# A nanobody against an Amycolatopsis YCII-related domain-containing protein

Target sequence: MRYLLTLHMNPTLWGTLTDDQKNAVYEGHGDFIKLVTETGEMVETKALAEPATTKTVQVKDGVAQTKTGGYVESEAFLCGYYVVDVESEDRAVELAAKIPDAQYTAVEVRQVVHEG

Starting nanobody (VHH), with both chains numbered sequentially: QVKLEESGGGLVQAGGSLRLSCAASGRTELFTSYGWFRQTPGKERELVAAISSDDGSTHYADSVKGRFTISRDNAKSTVYLQMNSLKPEDTAVYYCAARFLFYFGYYWGPGTQVTVSS

All structures and binding outcomes here come from computation, not measurement.

## CDR1 and the target's helical face

On a first pass, the binder mutation L30G is predicted to hurt binding. This CDR1 leucine only grazes target Y26, G30 and I33, yet with glycine the complex cannot be modelled reliably. Such light contacts hardly explain the loss, though glycine may loosen the loop. The starting design remains the parent sequence.

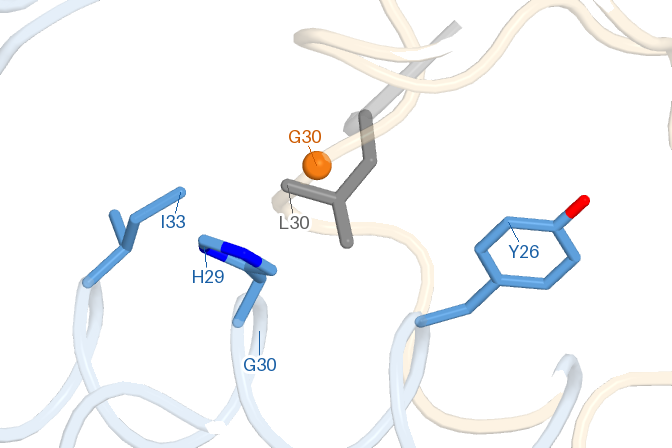
L30G near target Y26, H29, G30 and I33, with the old side chain gray, the new one orange and target residues blue. Throughout, dashed lines are the polar contacts of just the one model drawn; some don't hold up in repeat predictions, and the text doesn't count them.

## CDR3 between helices and strands

By the calculation, L101F/F102W/Y103S/F104E appears to compromise binding. In the parent's CDR3, L101 rests on target A47, and F102 sits among target L7, H29, A47, C79, G80 and Y82. Binder Y103 lies against target M9, W14 and V25 and hydrogen-bonds to H29 and D101, while binder F104 covers a patch including target M9 and E50. The mutant has no dependable placement. Its glutamate could repel target E50, but no single mutation can be blamed.

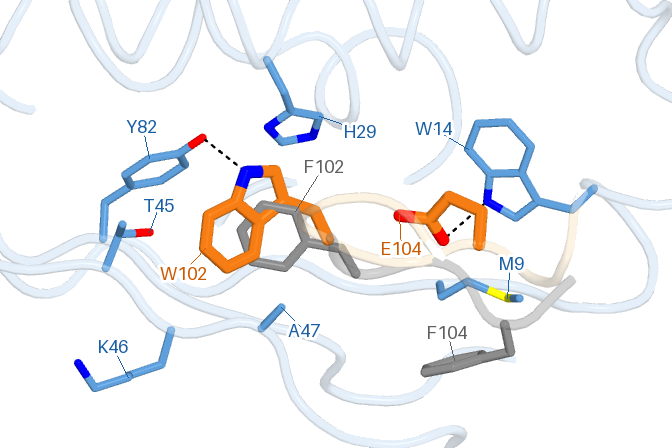
F102W and F104E with target M9, W14, H29, A47 and Y82.

In the F100L/F102I/Y103R/Y107D mutant, the binder's predicted hold is weaker. Binder F100 originally leans on target Y26, which binder Y107 just brushes. Removing four aromatic rings and adding two charges probably suits this largely nonpolar surface poorly, and no clear binding geometry emerges.

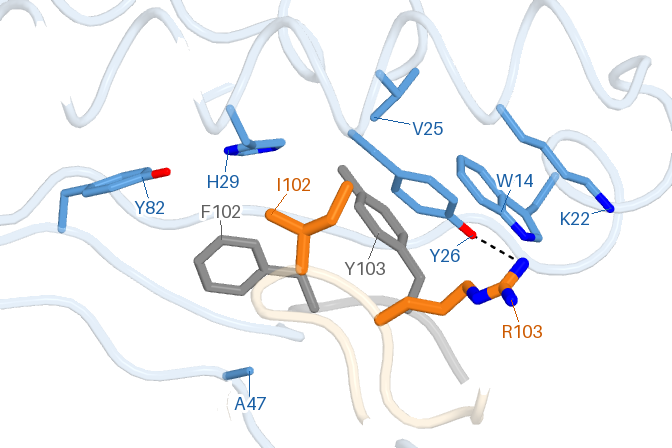
F102I and Y103R with target W14, V25, Y26, H29 and Y82.

L30P/L101A/F102R/Y103E seems, in the model, to hurt binding severely. Proline constrains CDR1, alanine shortens the side chain facing target A47, and charged groups replace both central CDR3 rings. Burying those charges would be costly, but the mutant's position is too uncertain to separate the causes.

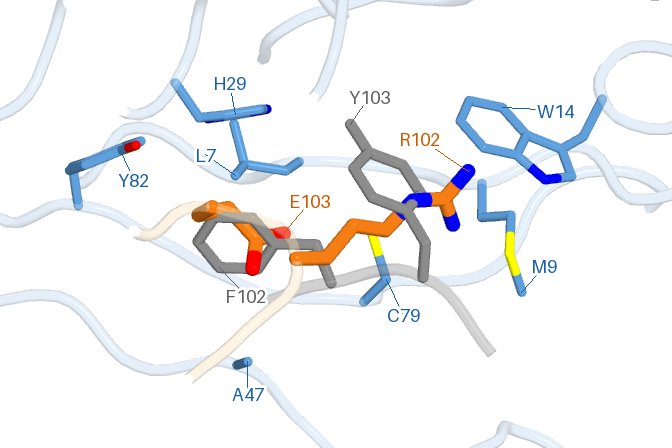
F102R and Y103E with target L7, M9, W14, H29 and Y82.

According to the prediction, F102K alone compromises binding and leaves no trustworthy complex. The phenylalanine occupies a pocket between target H29, on a helix, and strand residues such as L7 and Y82. Lysine likely fits badly because it lacks a flat face and must shed water from its charged tip.

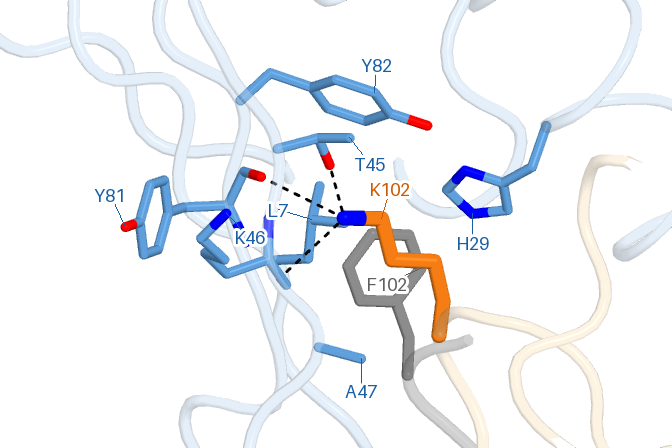
F102K with target L7, H29, A47 and Y82.

With F102G, the computed grip is also weaker, and the binder finds no settled position. Glycine brings no charge but would leave the pocket empty, which suggests that the ring itself contributes.

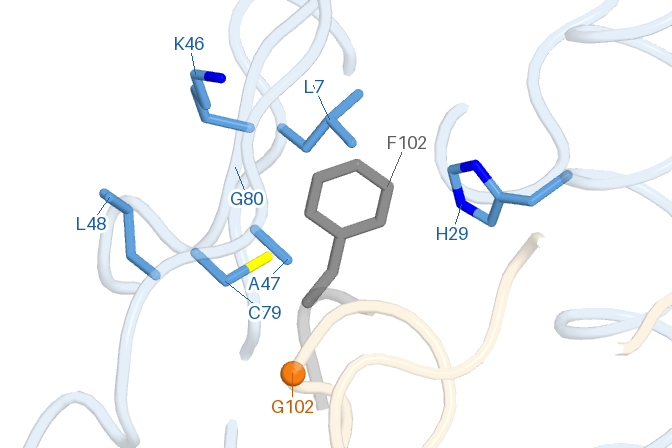
F102G with target L7, H29, A47, C79 and G80.

Y103S looks neutral for predicted binding. Serine keeps the contact with target W14 but gives up the tyrosine's others, including the hydrogen bonds to target H29 and D101. The binder shifts, bringing its V2 against target Y26 and letting its R27 hydrogen-bond with target Y26 and E27, which may compensate. The parent sequence is still the starting design.

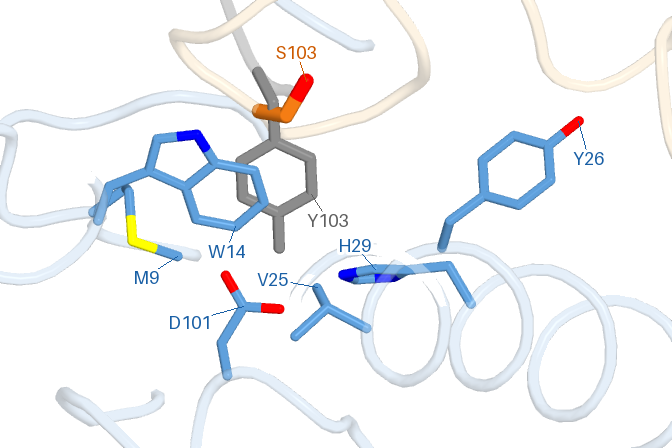
Y103S with target M9, W14, V25, H29 and D101.

## The rim around target Y26

By the calculation, L30F appears to be neutral. Phenylalanine settles against target G30 and I33, which leucine only skims. A ring can lie close to a helix at a glycine, but the added contact brings no evident advantage and is not retained.

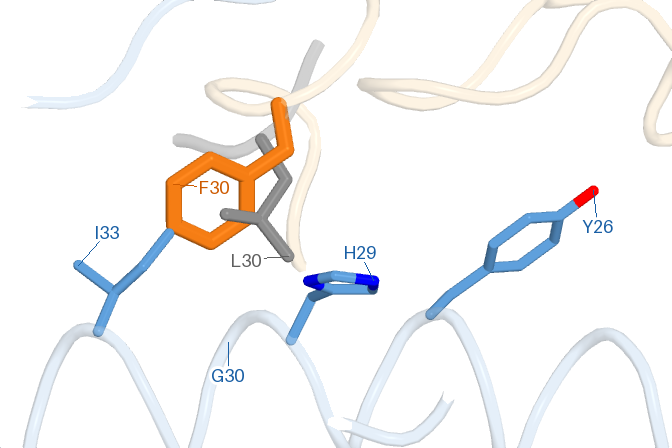
L30F with target Y26, G30 and I33.

In the R27V/F102W/Y103G/Y107L mutant, the modelled hold is weaker. Valine cannot make the salt bridges from binder R27 to target E27 and D31. Tryptophan may crowd the pocket, glycine removes the neighbouring ring, and leucine alters the edge near target Y26. Without a credible structure, their shares of the loss are unknown.

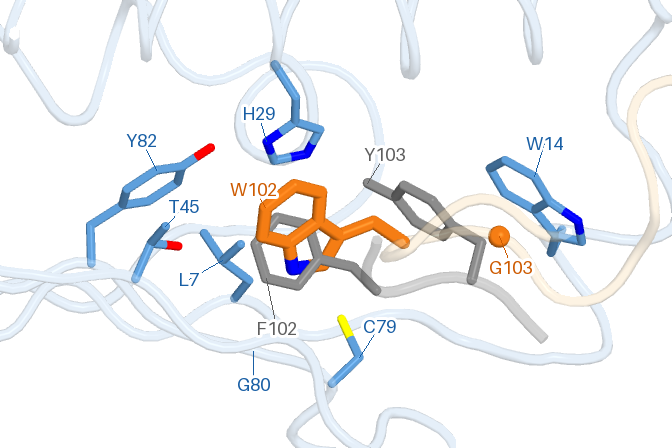
F102W and Y103G with target L7, W14, H29 and Y82.

F100R seems to make little difference to predicted binding. Arginine lies against target Y26 as phenylalanine does, plausibly because its flat guanidinium group also suits an aromatic face. Binder V2 and R27 gain contacts with that tyrosine, while binder F104 loses target M9 and C79. The parent keeps F100.

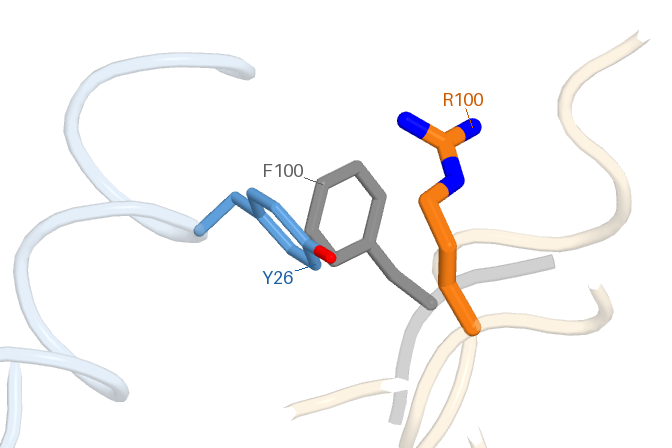
F100R beside target Y26.

The computation rates R27F about neutral as well. The ring preserves this CDR1 position's contact with target E27 and G30 but forfeits the salt bridges to E27 and D31. Those ion pairs may be worth little because water competes for them. Elsewhere, binder L30 gains target H29 and binder F104 loses target C79. The parent keeps R27.

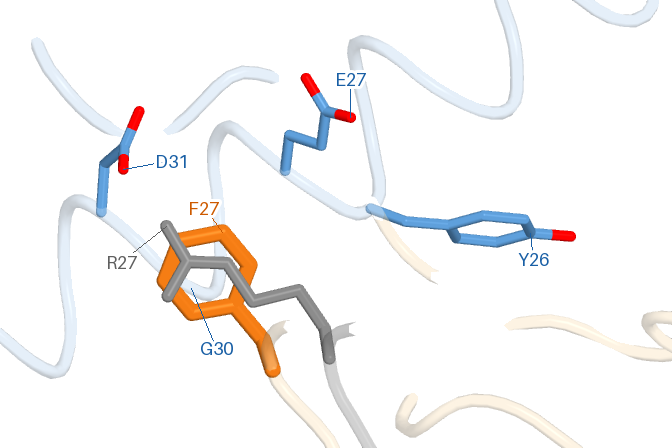
R27F with target E27, G30 and D31.

In the Y107N mutant, the predicted hold is stronger. Asparagine, near the end of CDR3, rests against target Y26, which the tyrosine scarcely reaches, and the binder's framework Q1 now meets target N23. In this setting, the smaller side chain may let that edge sit closer. Y107N becomes the parent sequence.

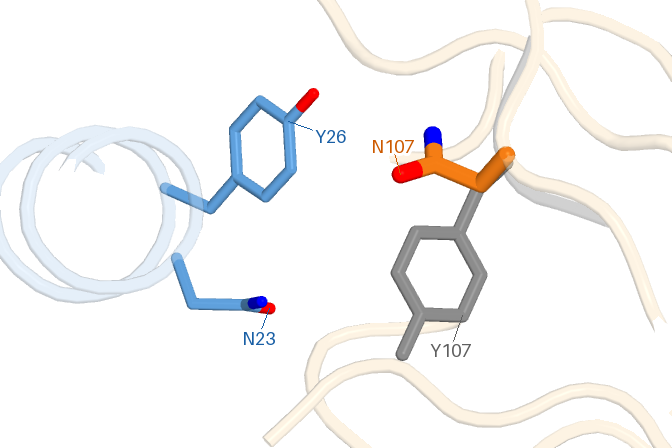
Y107N with target N23 and Y26.

Tested on this new parent, L30G is again predicted to hurt binding. Leucine here lies against target I33, whereas glycine makes no lasting contact. The salt bridges from binder R27 to target E27 and from binder R99 to target E50 also disappear, as does the contact of binder L101 with target A47. The effect thus seems to spread beyond CDR1, and the leucine stays.

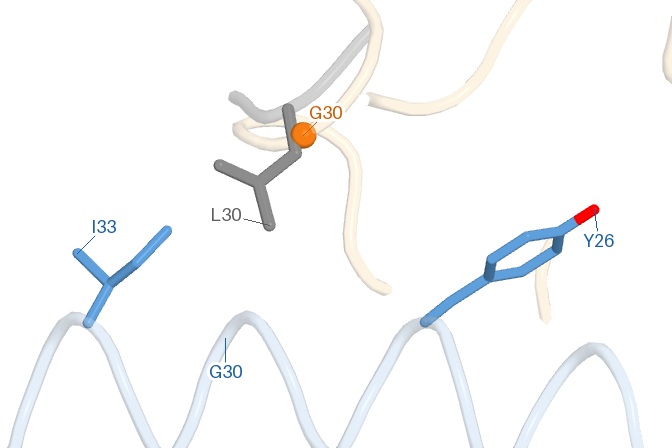
L30G with target Y26, G30 and I33.

## CDR3 from tip to base

By the calculation, F102L appears to compromise binding severely, leaving the binder's placement unresolved. Leucine is hydrophobic, but it is branched and smaller than phenylalanine. The pocket lined by target L7, H29 and Y82 therefore seems to demand shape as well as nonpolar character.

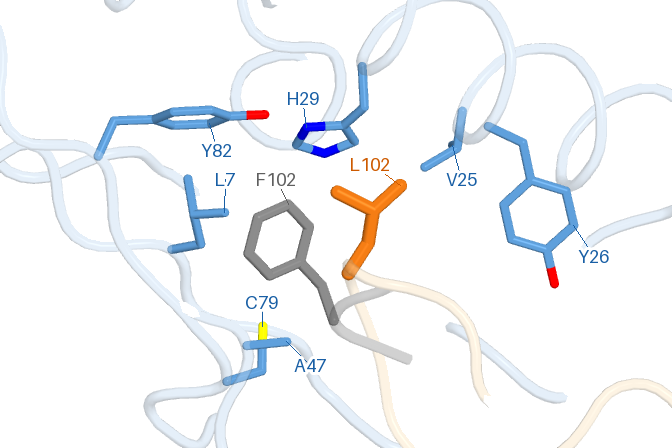
F102L with target L7, H29, A47, C79 and Y82.

In the L30G/L101M/F104N/G105S mutant, the predicted hold is far stronger. At binder position 101, methionine reaches target T45 in place of leucine's contact with A47. At 104, asparagine trades the ring's broad contact with target M9, P11, E50, P51 and F77 for a close, hydrogen-bonded approach to loop residue E50. At 105, where glycine only grazes target E50, serine nestles against target W14 and Y26 and hydrogen-bonds to the latter.

Binder G30 again has no steady partner, and the salt bridge from binder R99 is among the contacts lost, but binder F31 gains target Y26 and binder Y103 gains target C79. Since L30G alone is unfavorable, the CDR3 mutations probably offset it or change its effect, although none is tested singly. All four enter the parent sequence.

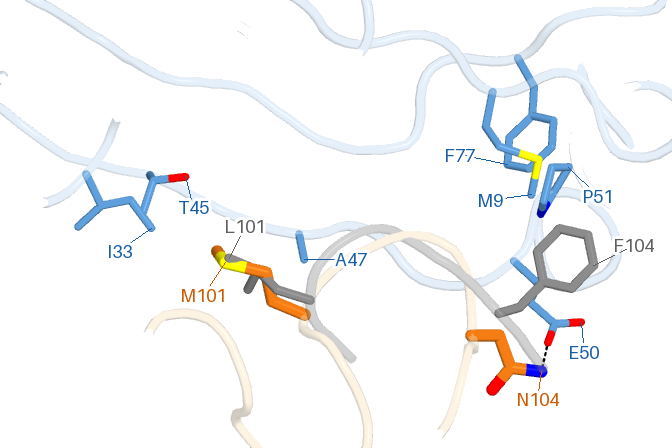
F104N and L101M with target M9, T45, A47, E50, P51 and F77.

F100H seems, in the model, to hurt binding. Phenylalanine now spans target Y26 and H29, and the smaller, more polar histidine keeps only Y26. Neighbouring contacts reshuffle: binder S105 gains a hydrogen bond to target W14 but fits less closely against Y26, and binder Y103 exchanges target C79 for Y26. Given arginine's earlier neutrality, lost reach may matter more than polarity. F100 stays.

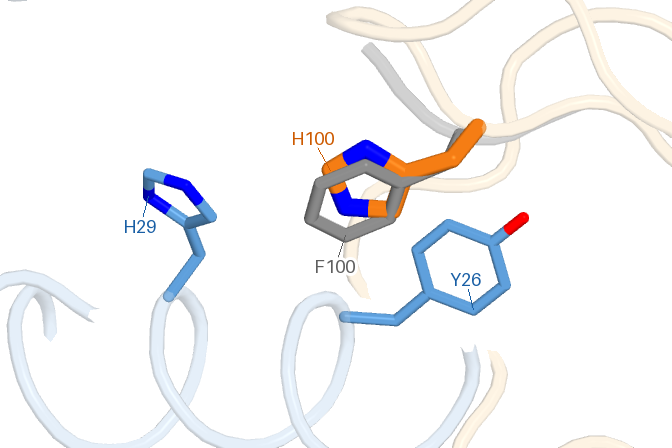
F100H with target Y26 and H29.

According to the prediction, the reversion N107Y boosts binding. Asparagine hydrogen-bonds to target N23 and touches Y26, while tyrosine lays its larger surface against both. In CDR1, binder R27 regains target G30, though close to the like charge of target K34, and binder E29 meets target I33. Binder Q1 loses a hydrogen bond to target N23. The remodelled loops presumably present this ring better than the starting ones do, and N107Y joins the parent sequence.

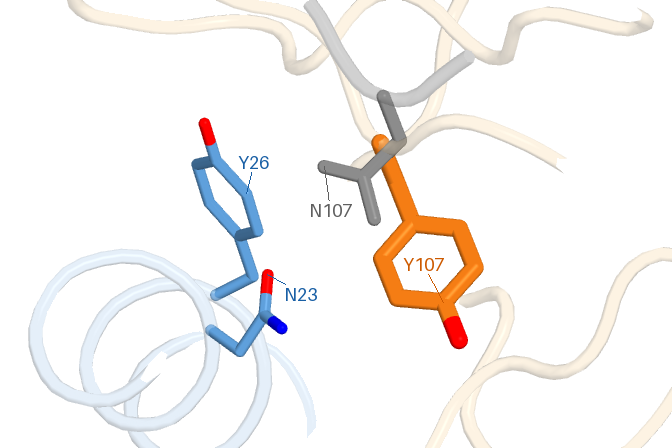
N107Y with target N23 and Y26.

With F102Y, the computed grip is far weaker. Tyrosine keeps the pocket contacts, adds target K46 and hydrogen-bonds to target T45. However, binder M101 loses target T45, and binder Y103 loses target V25 and its hydrogen bond to H29. The hydroxyl may be costly to bury or may displace the loop, so that a new hydrogen bond accompanies a poorer overall fit. F102 is retained.

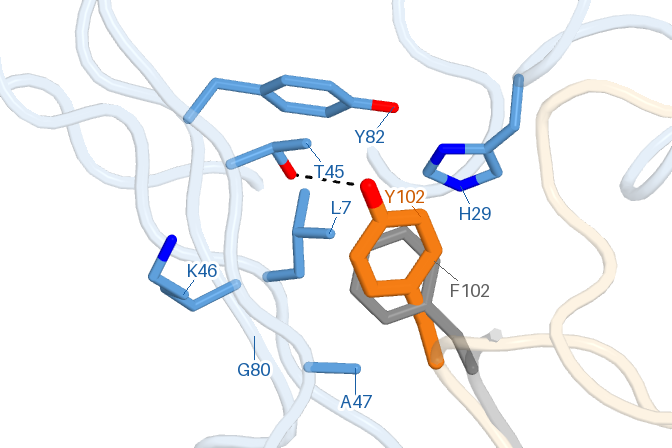
F102Y with target L7, H29, T45, K46 and Y82.

## The interface as a whole

The best design carries L30G/L101M/F104N/G105S, with position 107 back at its original tyrosine. It is predicted to bind far better than the starting nanobody, and its interface is modelled with confidence.

Final sequence: QVKLEESGGGLVQAGGSLRLSCAASGRTEGFTSYGWFRQTPGKERELVAAISSDDGSTHYADSVKGRFTISRDNAKSTVYLQMNSLKPEDTAVYYCAARFMFYNSYYWGPGTQVTVSS

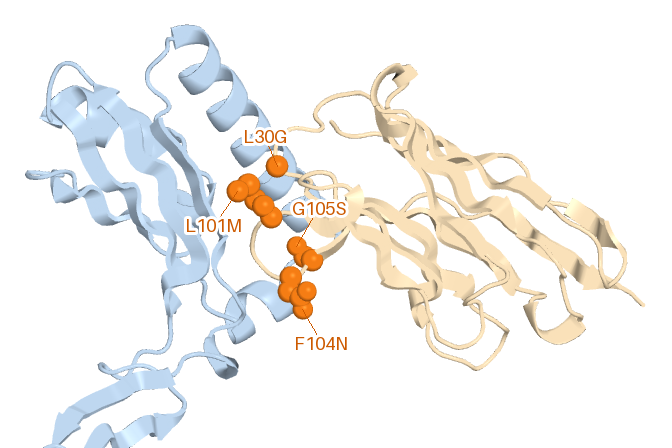
The final complex, with the target pale blue, the binder pale orange and side chains that differ from the start as orange spheres.

Above all, the predictions favor phenylalanine at binder position 102, in the pocket formed by target L7, H29, A47, G80 and Y82. Lysine, glycine, leucine and even tyrosine each fare worse there. Beside it, binder Y103 supplies nonpolar contact and hydrogen bonds to target H29 and D101, although serine is tolerated in the starting design with a shifted pose.

Along the helix, the models favor a large side chain at binder position 100, with phenylalanine preferred to histidine for spanning target Y26 and H29. They also favor, as a set, methionine at 101 toward target T45 and small polar residues at 104 and 105 that hydrogen-bond to target E50 and Y26. With that set in place, tyrosine at 107 suits target N23 and Y26, whereas asparagine does better in the starting design.

CDR1 appears more permissive, accepting phenylalanine at binder position 27 or 30, but glycine at 30 fares well only alongside the CDR3 mutations. The predictions argue against that glycine on its own, against replacing F102, and against stripping several rings from the CDR3 tip at once.